# Side-chain swaps in a nanobody modelled against an acyl carrier protein

The target was an acyl carrier protein from Actinomycetes, a member of a family that carries growing acyl chains between enzymes. The site was a largely helical surface mixing hydrophobic and acidic side chains, bordered by a loop.

Target sequence: MWDAQFEDILRGFLPFIEPDEELGADASLRDLGLDSLGTVELLALLEGTYGVRFVDDALTMETFATPATLWKTLTQMT

Starting nanobody (VHH), 122 residues: QVQLQESGGGLVQAGGSLRLSCAASGTISDLRIMGWYRQAPGKERELVAGITRSGFTGYADSVKGRFTISRDNAKNTVYLQMNSLKPEDTAVYYCAVSEVDRYSGRRLVLYWGQGTQVTVSS

Computed backbone of the complex, before any changes:
């Protein structure tokens, strides 16, 4: 399970999730409205917020598939 | 203080290609996102492509598969390769440096270039 800061950030890039809708670990971020430009901005914000840098293996389509895969990748960069 | 200078715009027939360049000068020690925006007559300026410090790229749906953003860190320059151009791509194209505000989550453009005209004729 991810922390509250991660969820707050991620929800800001998901226009199709309702404010009271649960963010499921396996939910498709693309189906919730994360597009290519949004992914660029999300990556920059996560790098800045958590003081990390996503390296080559972290920059795959699988990384941004679900909240769980993104969180797993983020924690591996720390 | 960062200064951005675009070049490479011009007139081209539909289906053609152009390559835009954006040379950055000044202190860019922590450049976050570089991107290309465009503004067609009577429309708001829109982001069409962005690239992060780490080289991750993103595109608006309207240009995906046709435009490619890249950067040359040694020259401090960002490029936009525009292929399969359509008349609806006609706009002034602006280079920009931006960040996402950690508190609001909103995109904040820190620096704009002066713009370069791209005109695509049918």
């Amino acid at each position: 399970m991810w922390d509250a800061q991660f969820e707050d950030i991620l929800r800001g890039f998901l226009p199709f999730i309702e404010p009271d809708e649960e963010l499921g670990a396996d939910a498709s971020l693309r189906d919730l409205g994360l597009d290519s430009l949004g992914t660029v901005e999300l990556l920059a914000l996560l790098e800045g917020t958590y003081g990390v840098r996503f390296v080559d293996d972290a920059l795959t389509m699988e990384t941004f598939a679900t909240p769980a895969t993104l969180w797993k990748t983020l924690t591996q960069m720390t | 203080q960062v200064q951005l200078q675009e070049s490479g715009g011009g007139l081209v027939q539909a289906g053609g290609s152009l390559r835009l360049s954006c040379a950055a000068s000044g202190t860019i020690s922590d450049l976050r996102i570089m991107g290309w925006y465009r503004q067609a007559p009577g429309k708001e300026r829109e982001l069409v492509a962005g690239i992060t410090r780490s080289g991750f790229t993103g595109y608006a749906d309207s240009v995906k598969g046709r435009f490619t953003i890249s950067r040359d860190n040694a020259k401090n320059t960002v490029y936009l390769q525009m292929n399969s151009l359509k008349p609806e791509d006609t706009a002034v194209y602006y280079c920009a440096v931006s960040e996402v505000d950690r508190y609001s989550g909103r995109r904040l453009v820190l620096y704009w270039g002066q713009g370069t005209q791209v005109t695509v004729s049918s």

All structures were computed, and every verdict on binding came from a prediction rather than a measurement. Residues were numbered sequentially along each chain, not by an antibody scheme. Swaps refer to the binder, and each variant was built on and compared with the best design so far.

## The CDR loops around the target helix

When p.Ile33Asn and p.Arg107Tyr were introduced together, predicted binding loosened. Binder Ile33 in CDR1 had packed against target Val40, Glu41 and Ala44, while Arg107 in CDR3 had formed a salt bridge with Glu41. The variant could not be placed reliably on the target. Losing either the hydrophobic contact or the charge pair could have been responsible.

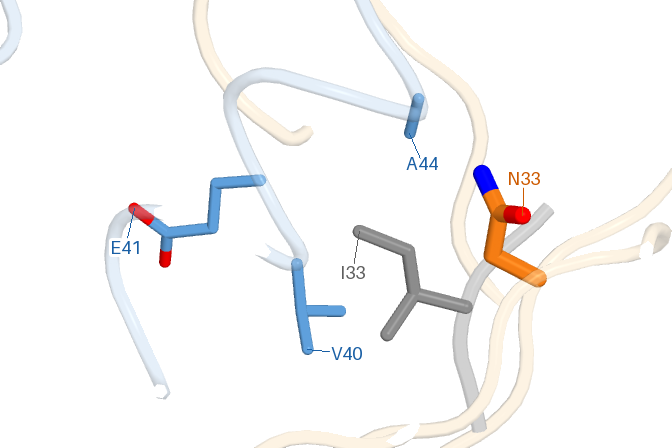
The p.Ile33Asn swap beside target Val40, Glu41 and Ala44, with the old side chain gray, the new one orange and target residues blue. Throughout, dashed lines are the polar contacts of just the one model drawn; the description keeps to bonds found in a majority of the models.

Swapping in p.Phe56Leu in CDR2 gave a stronger predicted binder, which was carried forward. Phenylalanine had packed against target Thr39, Val40, Leu43, Leu59 and Phe64, and leucine kept all but Leu59. Binder Ser54 also gained hydrogen bonds to target Glu47 and the backbone of target Phe54. The smaller hydrophobic side chain may have let the loop settle more favorably.

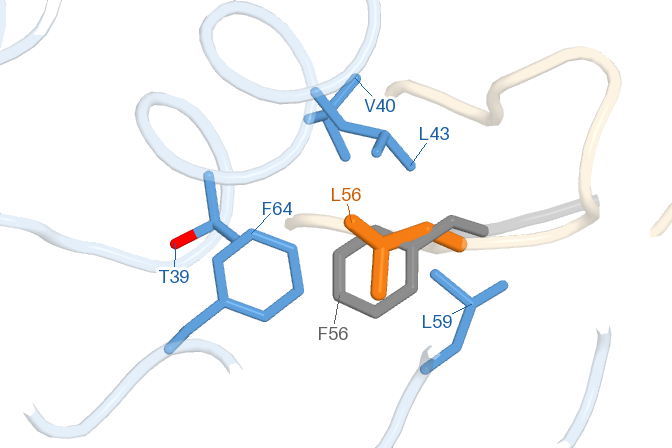
The p.Phe56Leu swap with target Thr39, Val40, Leu43, Leu59 and Phe64.

Modelling placed p.Asp30Arg, in CDR1, below the best design so far. Neither side chain made a persistent target contact, and binder Arg107 actually gained packing against target Glu41. The contacts did not explain the decline.

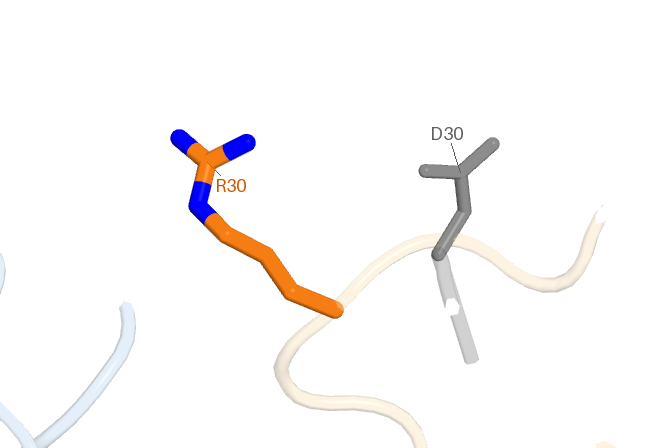
The p.Asp30Arg swap, with no target residue close enough to be drawn.

For p.Gly58Ser in CDR2, predicted affinity was sharply down. Glycine had only grazed target Ser36, Leu37 and Val40, yet the serine variant had no dependable binding pose. There may have been no room for even a small side chain, or the backbone may have needed glycine's conformational freedom.

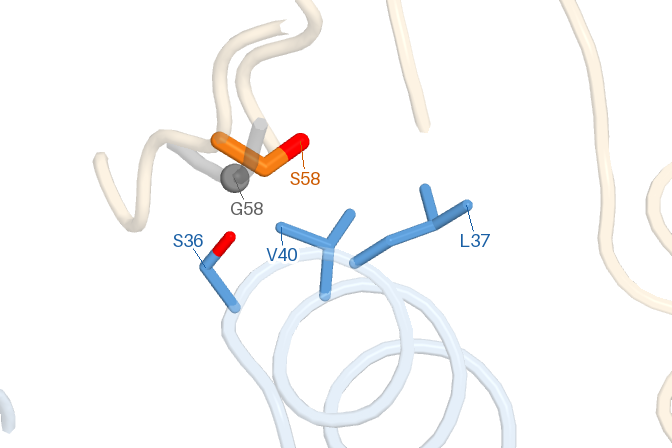
The p.Gly58Ser swap with target Ser36, Leu37 and Val40.

For the variant combining p.Ile33Tyr and p.Ser54Leu, computed binding strength shrank. A bulky ring replaced the isoleucine lying against target Val40, Glu41 and Ala44, and leucine could not reproduce the serine hydroxyl's hydrogen bonding near target Glu47 and Phe54. No reliable pose emerged, and the two effects could not be separated.

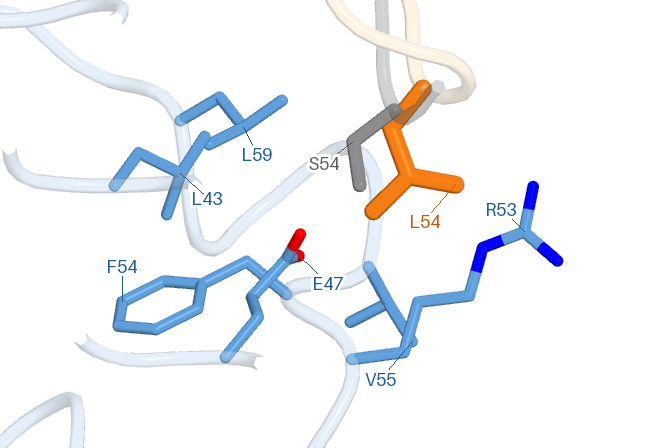
The p.Ser54Leu swap, laid onto the earlier design's pose, with target Leu43, Glu47, Arg53, Phe54, Val55 and Leu59.

For predicted binding, the pair p.Arg32Tyr and p.Thr52Asp was detrimental. Binder Arg32 in CDR1 had lacked a stable contact, whereas Thr52 in CDR2 had packed against target Val40 and Leu43. The variant's placement was uncertain. A carboxylate would plausibly be costly against that hydrophobic patch, although the tyrosine may also have contributed.

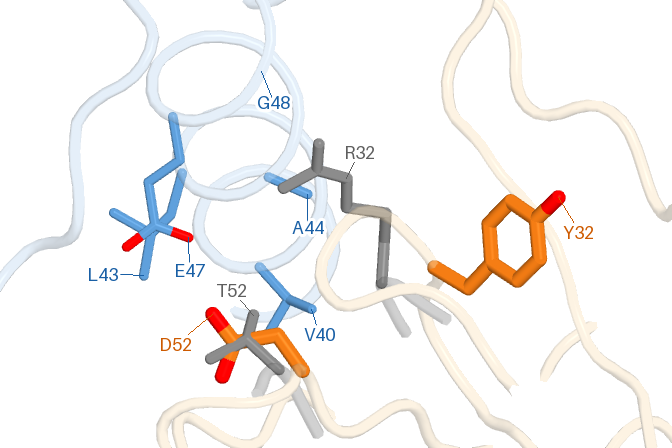
The p.Thr52Asp and p.Arg32Tyr swaps with target Val40, Leu43, Ala44, Glu47 and Gly48.

Introducing p.Ile33Met alone led to much looser predicted binding, with no trustworthy pose. Methionine is also hydrophobic, but longer, unbranched and more flexible. The surface formed by target Val40, Glu41 and Ala44 therefore seemed to favor isoleucine's compact shape, consistent with the asparagine and tyrosine variants.

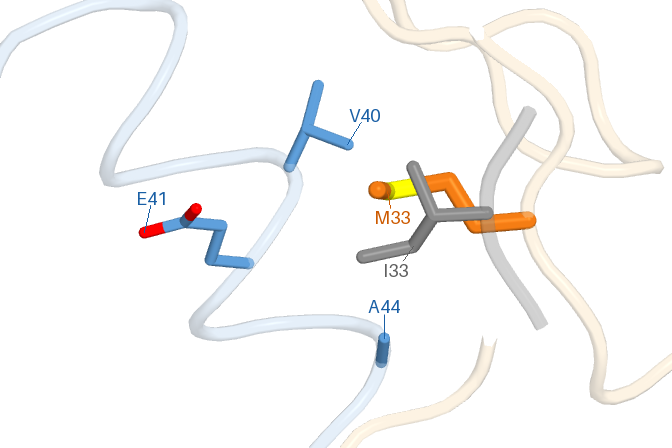
The p.Ile33Met swap with target Val40, Glu41 and Ala44.

## The margins of the interface

With p.Tyr59Arg in CDR2, the binder was predicted to bind about as well as the best design so far, and the swap was not retained. Both residues made a backbone hydrogen bond to target Ser36. Because that bond did not use the binder's side chain, it could presumably survive a very different one.

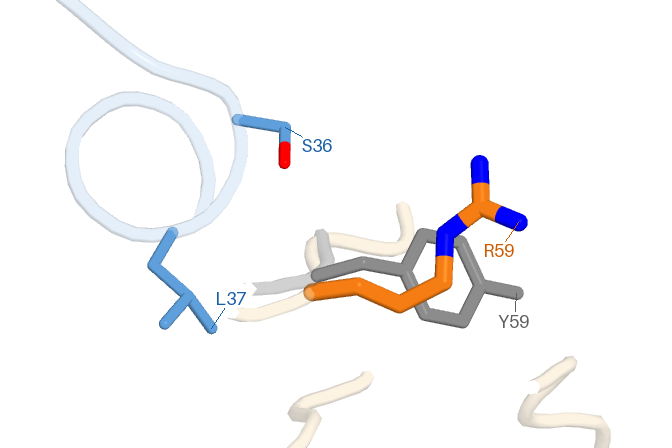
The p.Tyr59Arg swap with target Ser36 and Leu37.

Prediction placed the combination of p.Thr52Val and p.Arg102Lys above the best design so far, and both were carried forward. Binder Thr52 had packed against target Val40 and Leu43, while valine only brushed these and Ala44. In CDR3, Arg102 had rested on target Gly48, whereas lysine lightly touched Leu45 and Thr49. Binder Leu31 gained packing against target Glu47, and Ser54 lost both hydrogen bonds. Replacing a hydroxyl with a methyl group may have suited the hydrophobic patch, but the contacts offered no clear explanation, and neither swap was tested alone.

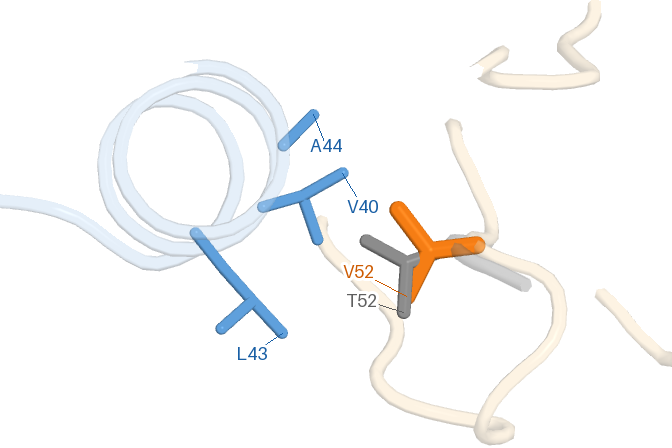
The p.Thr52Val swap with target Val40, Leu43 and Ala44.

For p.Asp30Arg in this new background, predicted affinity was down. Binder Asp30 had by now formed a salt bridge with target Arg53. The incoming arginine packed against that residue but brought two positive charges together. Repulsion probably contributed here, although it could not account for the earlier decline, when no steady contact was present.

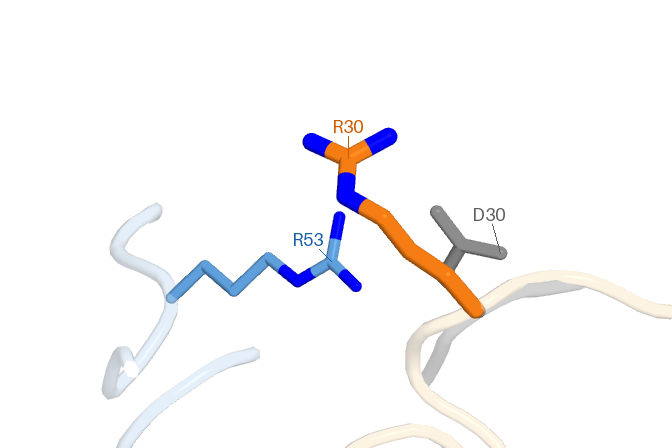
The p.Asp30Arg swap with target Arg53.

For the p.Asp101Asn variant in CDR3, the computed strength of binding fell. Both side chains made only glancing contact with target Leu45, but binder Leu31 lost packing against target Gly48. Removing the charge may have shifted the neighboring loops, an indirect effect that the contacts could not establish.

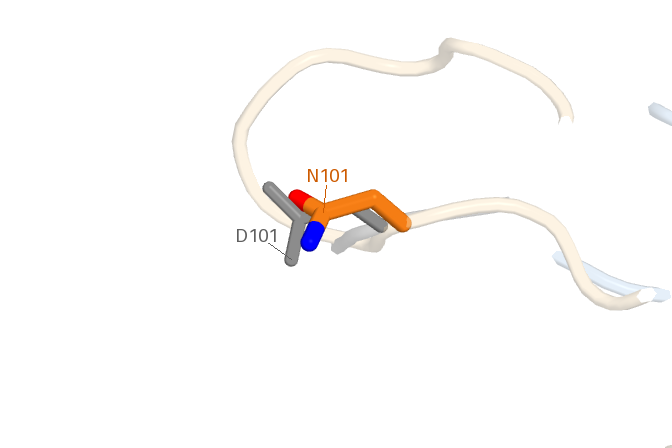
The p.Asp101Asn swap, with no target residue close enough to be drawn.

## CDR2 near target Val40

For modelled binding, p.Leu56Ile was strongly detrimental. Leucine had packed against target Thr39, Val40 and Leu43, but its isomer yielded no reliable pose. Isoleucine branches closer to the backbone, which suggested that shape mattered here beyond size and hydrophobicity.

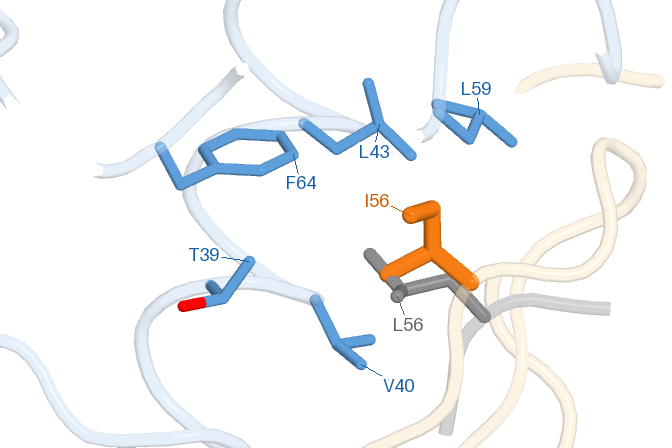
The p.Leu56Ile swap with target Thr39, Val40, Leu43, Leu59 and Phe64.

When p.Leu56Phe restored the original residue, predicted binding became much looser. Leucine's packing on target Thr39, Val40 and Leu43 gave way to an uncertain placement. Phenylalanine had been accommodated in the starting design, so the intervening swaps at binder positions 52 and 102 may have made the ring harder to fit.

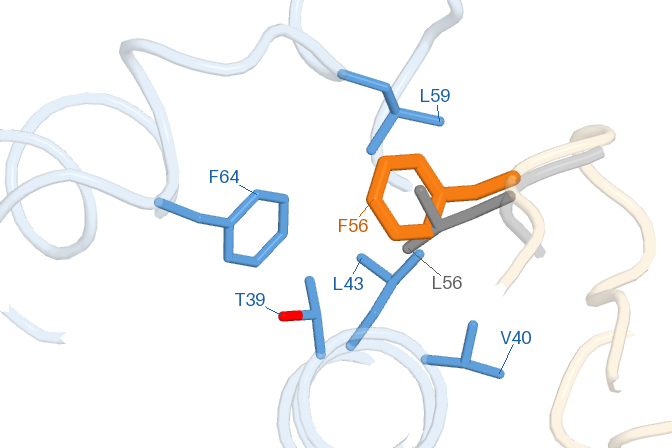
The p.Leu56Phe swap with target Thr39, Val40, Leu43, Leu59 and Phe64.

Swapping in p.Gly58Leu left a far weaker predicted binder that could not be docked convincingly. Glycine had lain lightly against target Ser36, Leu37 and Val40. Since a small polar side chain and a larger hydrophobic one had both fared badly, space or backbone geometry seemed a likelier constraint than polarity.

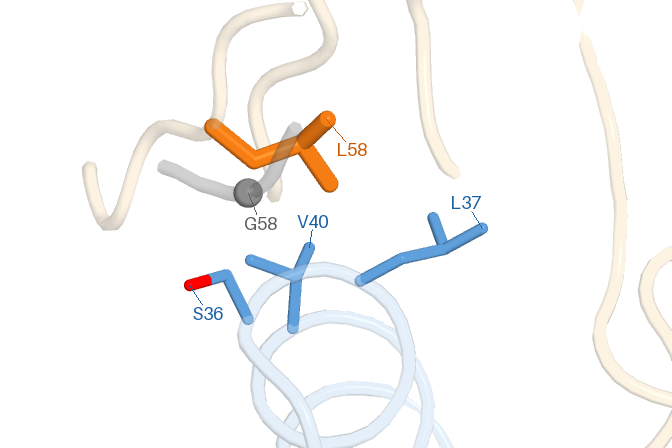
The p.Gly58Leu swap with target Ser36, Leu37 and Val40.

## CDR3 near target Glu41

Modelling placed p.Val100Trp far below the best design so far. Valine had packed against target Glu41 and Leu45, and no dependable pose was found with tryptophan. The large indole ring probably overfilled a space that valine already occupied well.

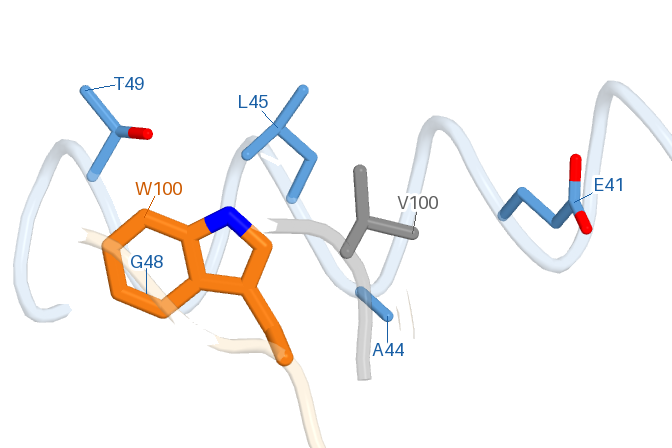
The p.Val100Trp swap with target Glu41, Ala44, Leu45, Gly48 and Thr49.

For p.Ser98Trp, predicted affinity was sharply up, and the swap was kept. Serine had made no lasting target contact, whereas tryptophan formed a hydrogen bond to target Glu41. Its indole NH is a suitable donor for a carboxylate, and the larger side chain apparently spanned a gap that serine could not.

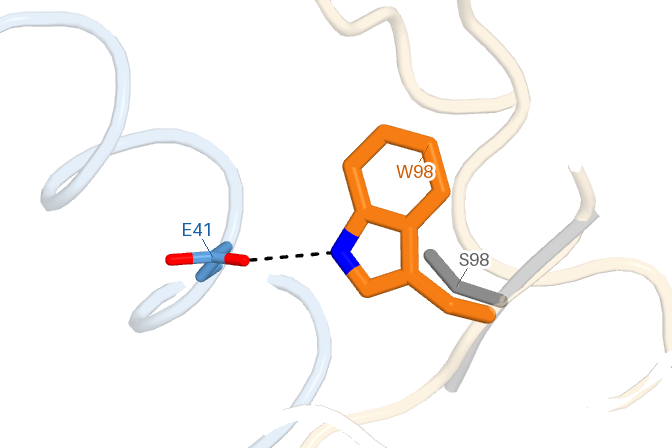
The p.Ser98Trp swap with target Glu41.

## The resulting design and the target's preferences

The best design overall carried p.Thr52Val, p.Phe56Leu, p.Ser98Trp and p.Arg102Lys. It was predicted to bind far better than the starting nanobody, although its interface was modelled with only moderate confidence.

Final sequence: QVQLQESGGGLVQAGGSLRLSCAASGTISDLRIMGWYRQAPGKERELVAGIVRSGLTGYADSVKGRFTISRDNAKNTVYLQMNSLKPEDTAVYYCAVWEVDKYSGRRLVLYWGQGTQVTVSS

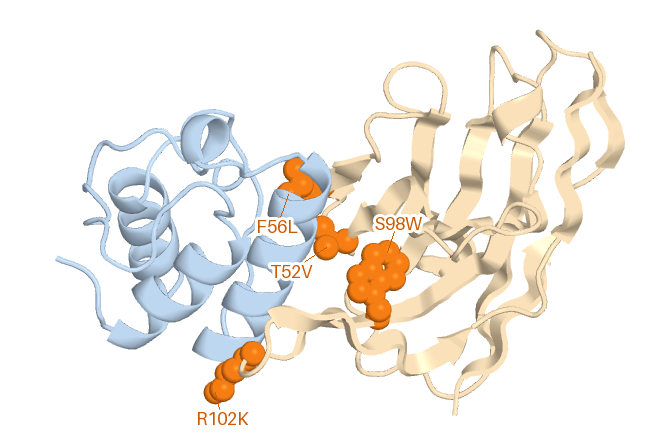
The whole final complex, with the target pale blue, the binder pale orange and side chains that differ from the start shown as orange spheres.

The predictions favored closely fitted aliphatic side chains against the target helix: binder Ile33 on Val40, Glu41 and Ala44, Leu56 on Thr39, Val40 and Leu43, and Val100 on Glu41 and Leu45. Target Glu41 was the polar anchor, accepting a hydrogen bond from binder Trp98 and pairing with Arg107. Framework Leu47 covered target Leu37, and binder position 59 held target Ser36 through a backbone bond with either tyrosine or arginine. Binder Arg53 remained near target Arg53, a like-charge pairing that was never tested.

The predictions also favored keeping glycine at binder position 58 and aspartate at 30 and 101, while Val52 and Lys102 were supported only as a pair. They disfavored arginine at 30, a side chain at 58, and even conservative hydrophobic replacements at 33 and 56. Added bulk was favored at 98, where it reached a new partner, and disfavored at 100, which was already packed against the target.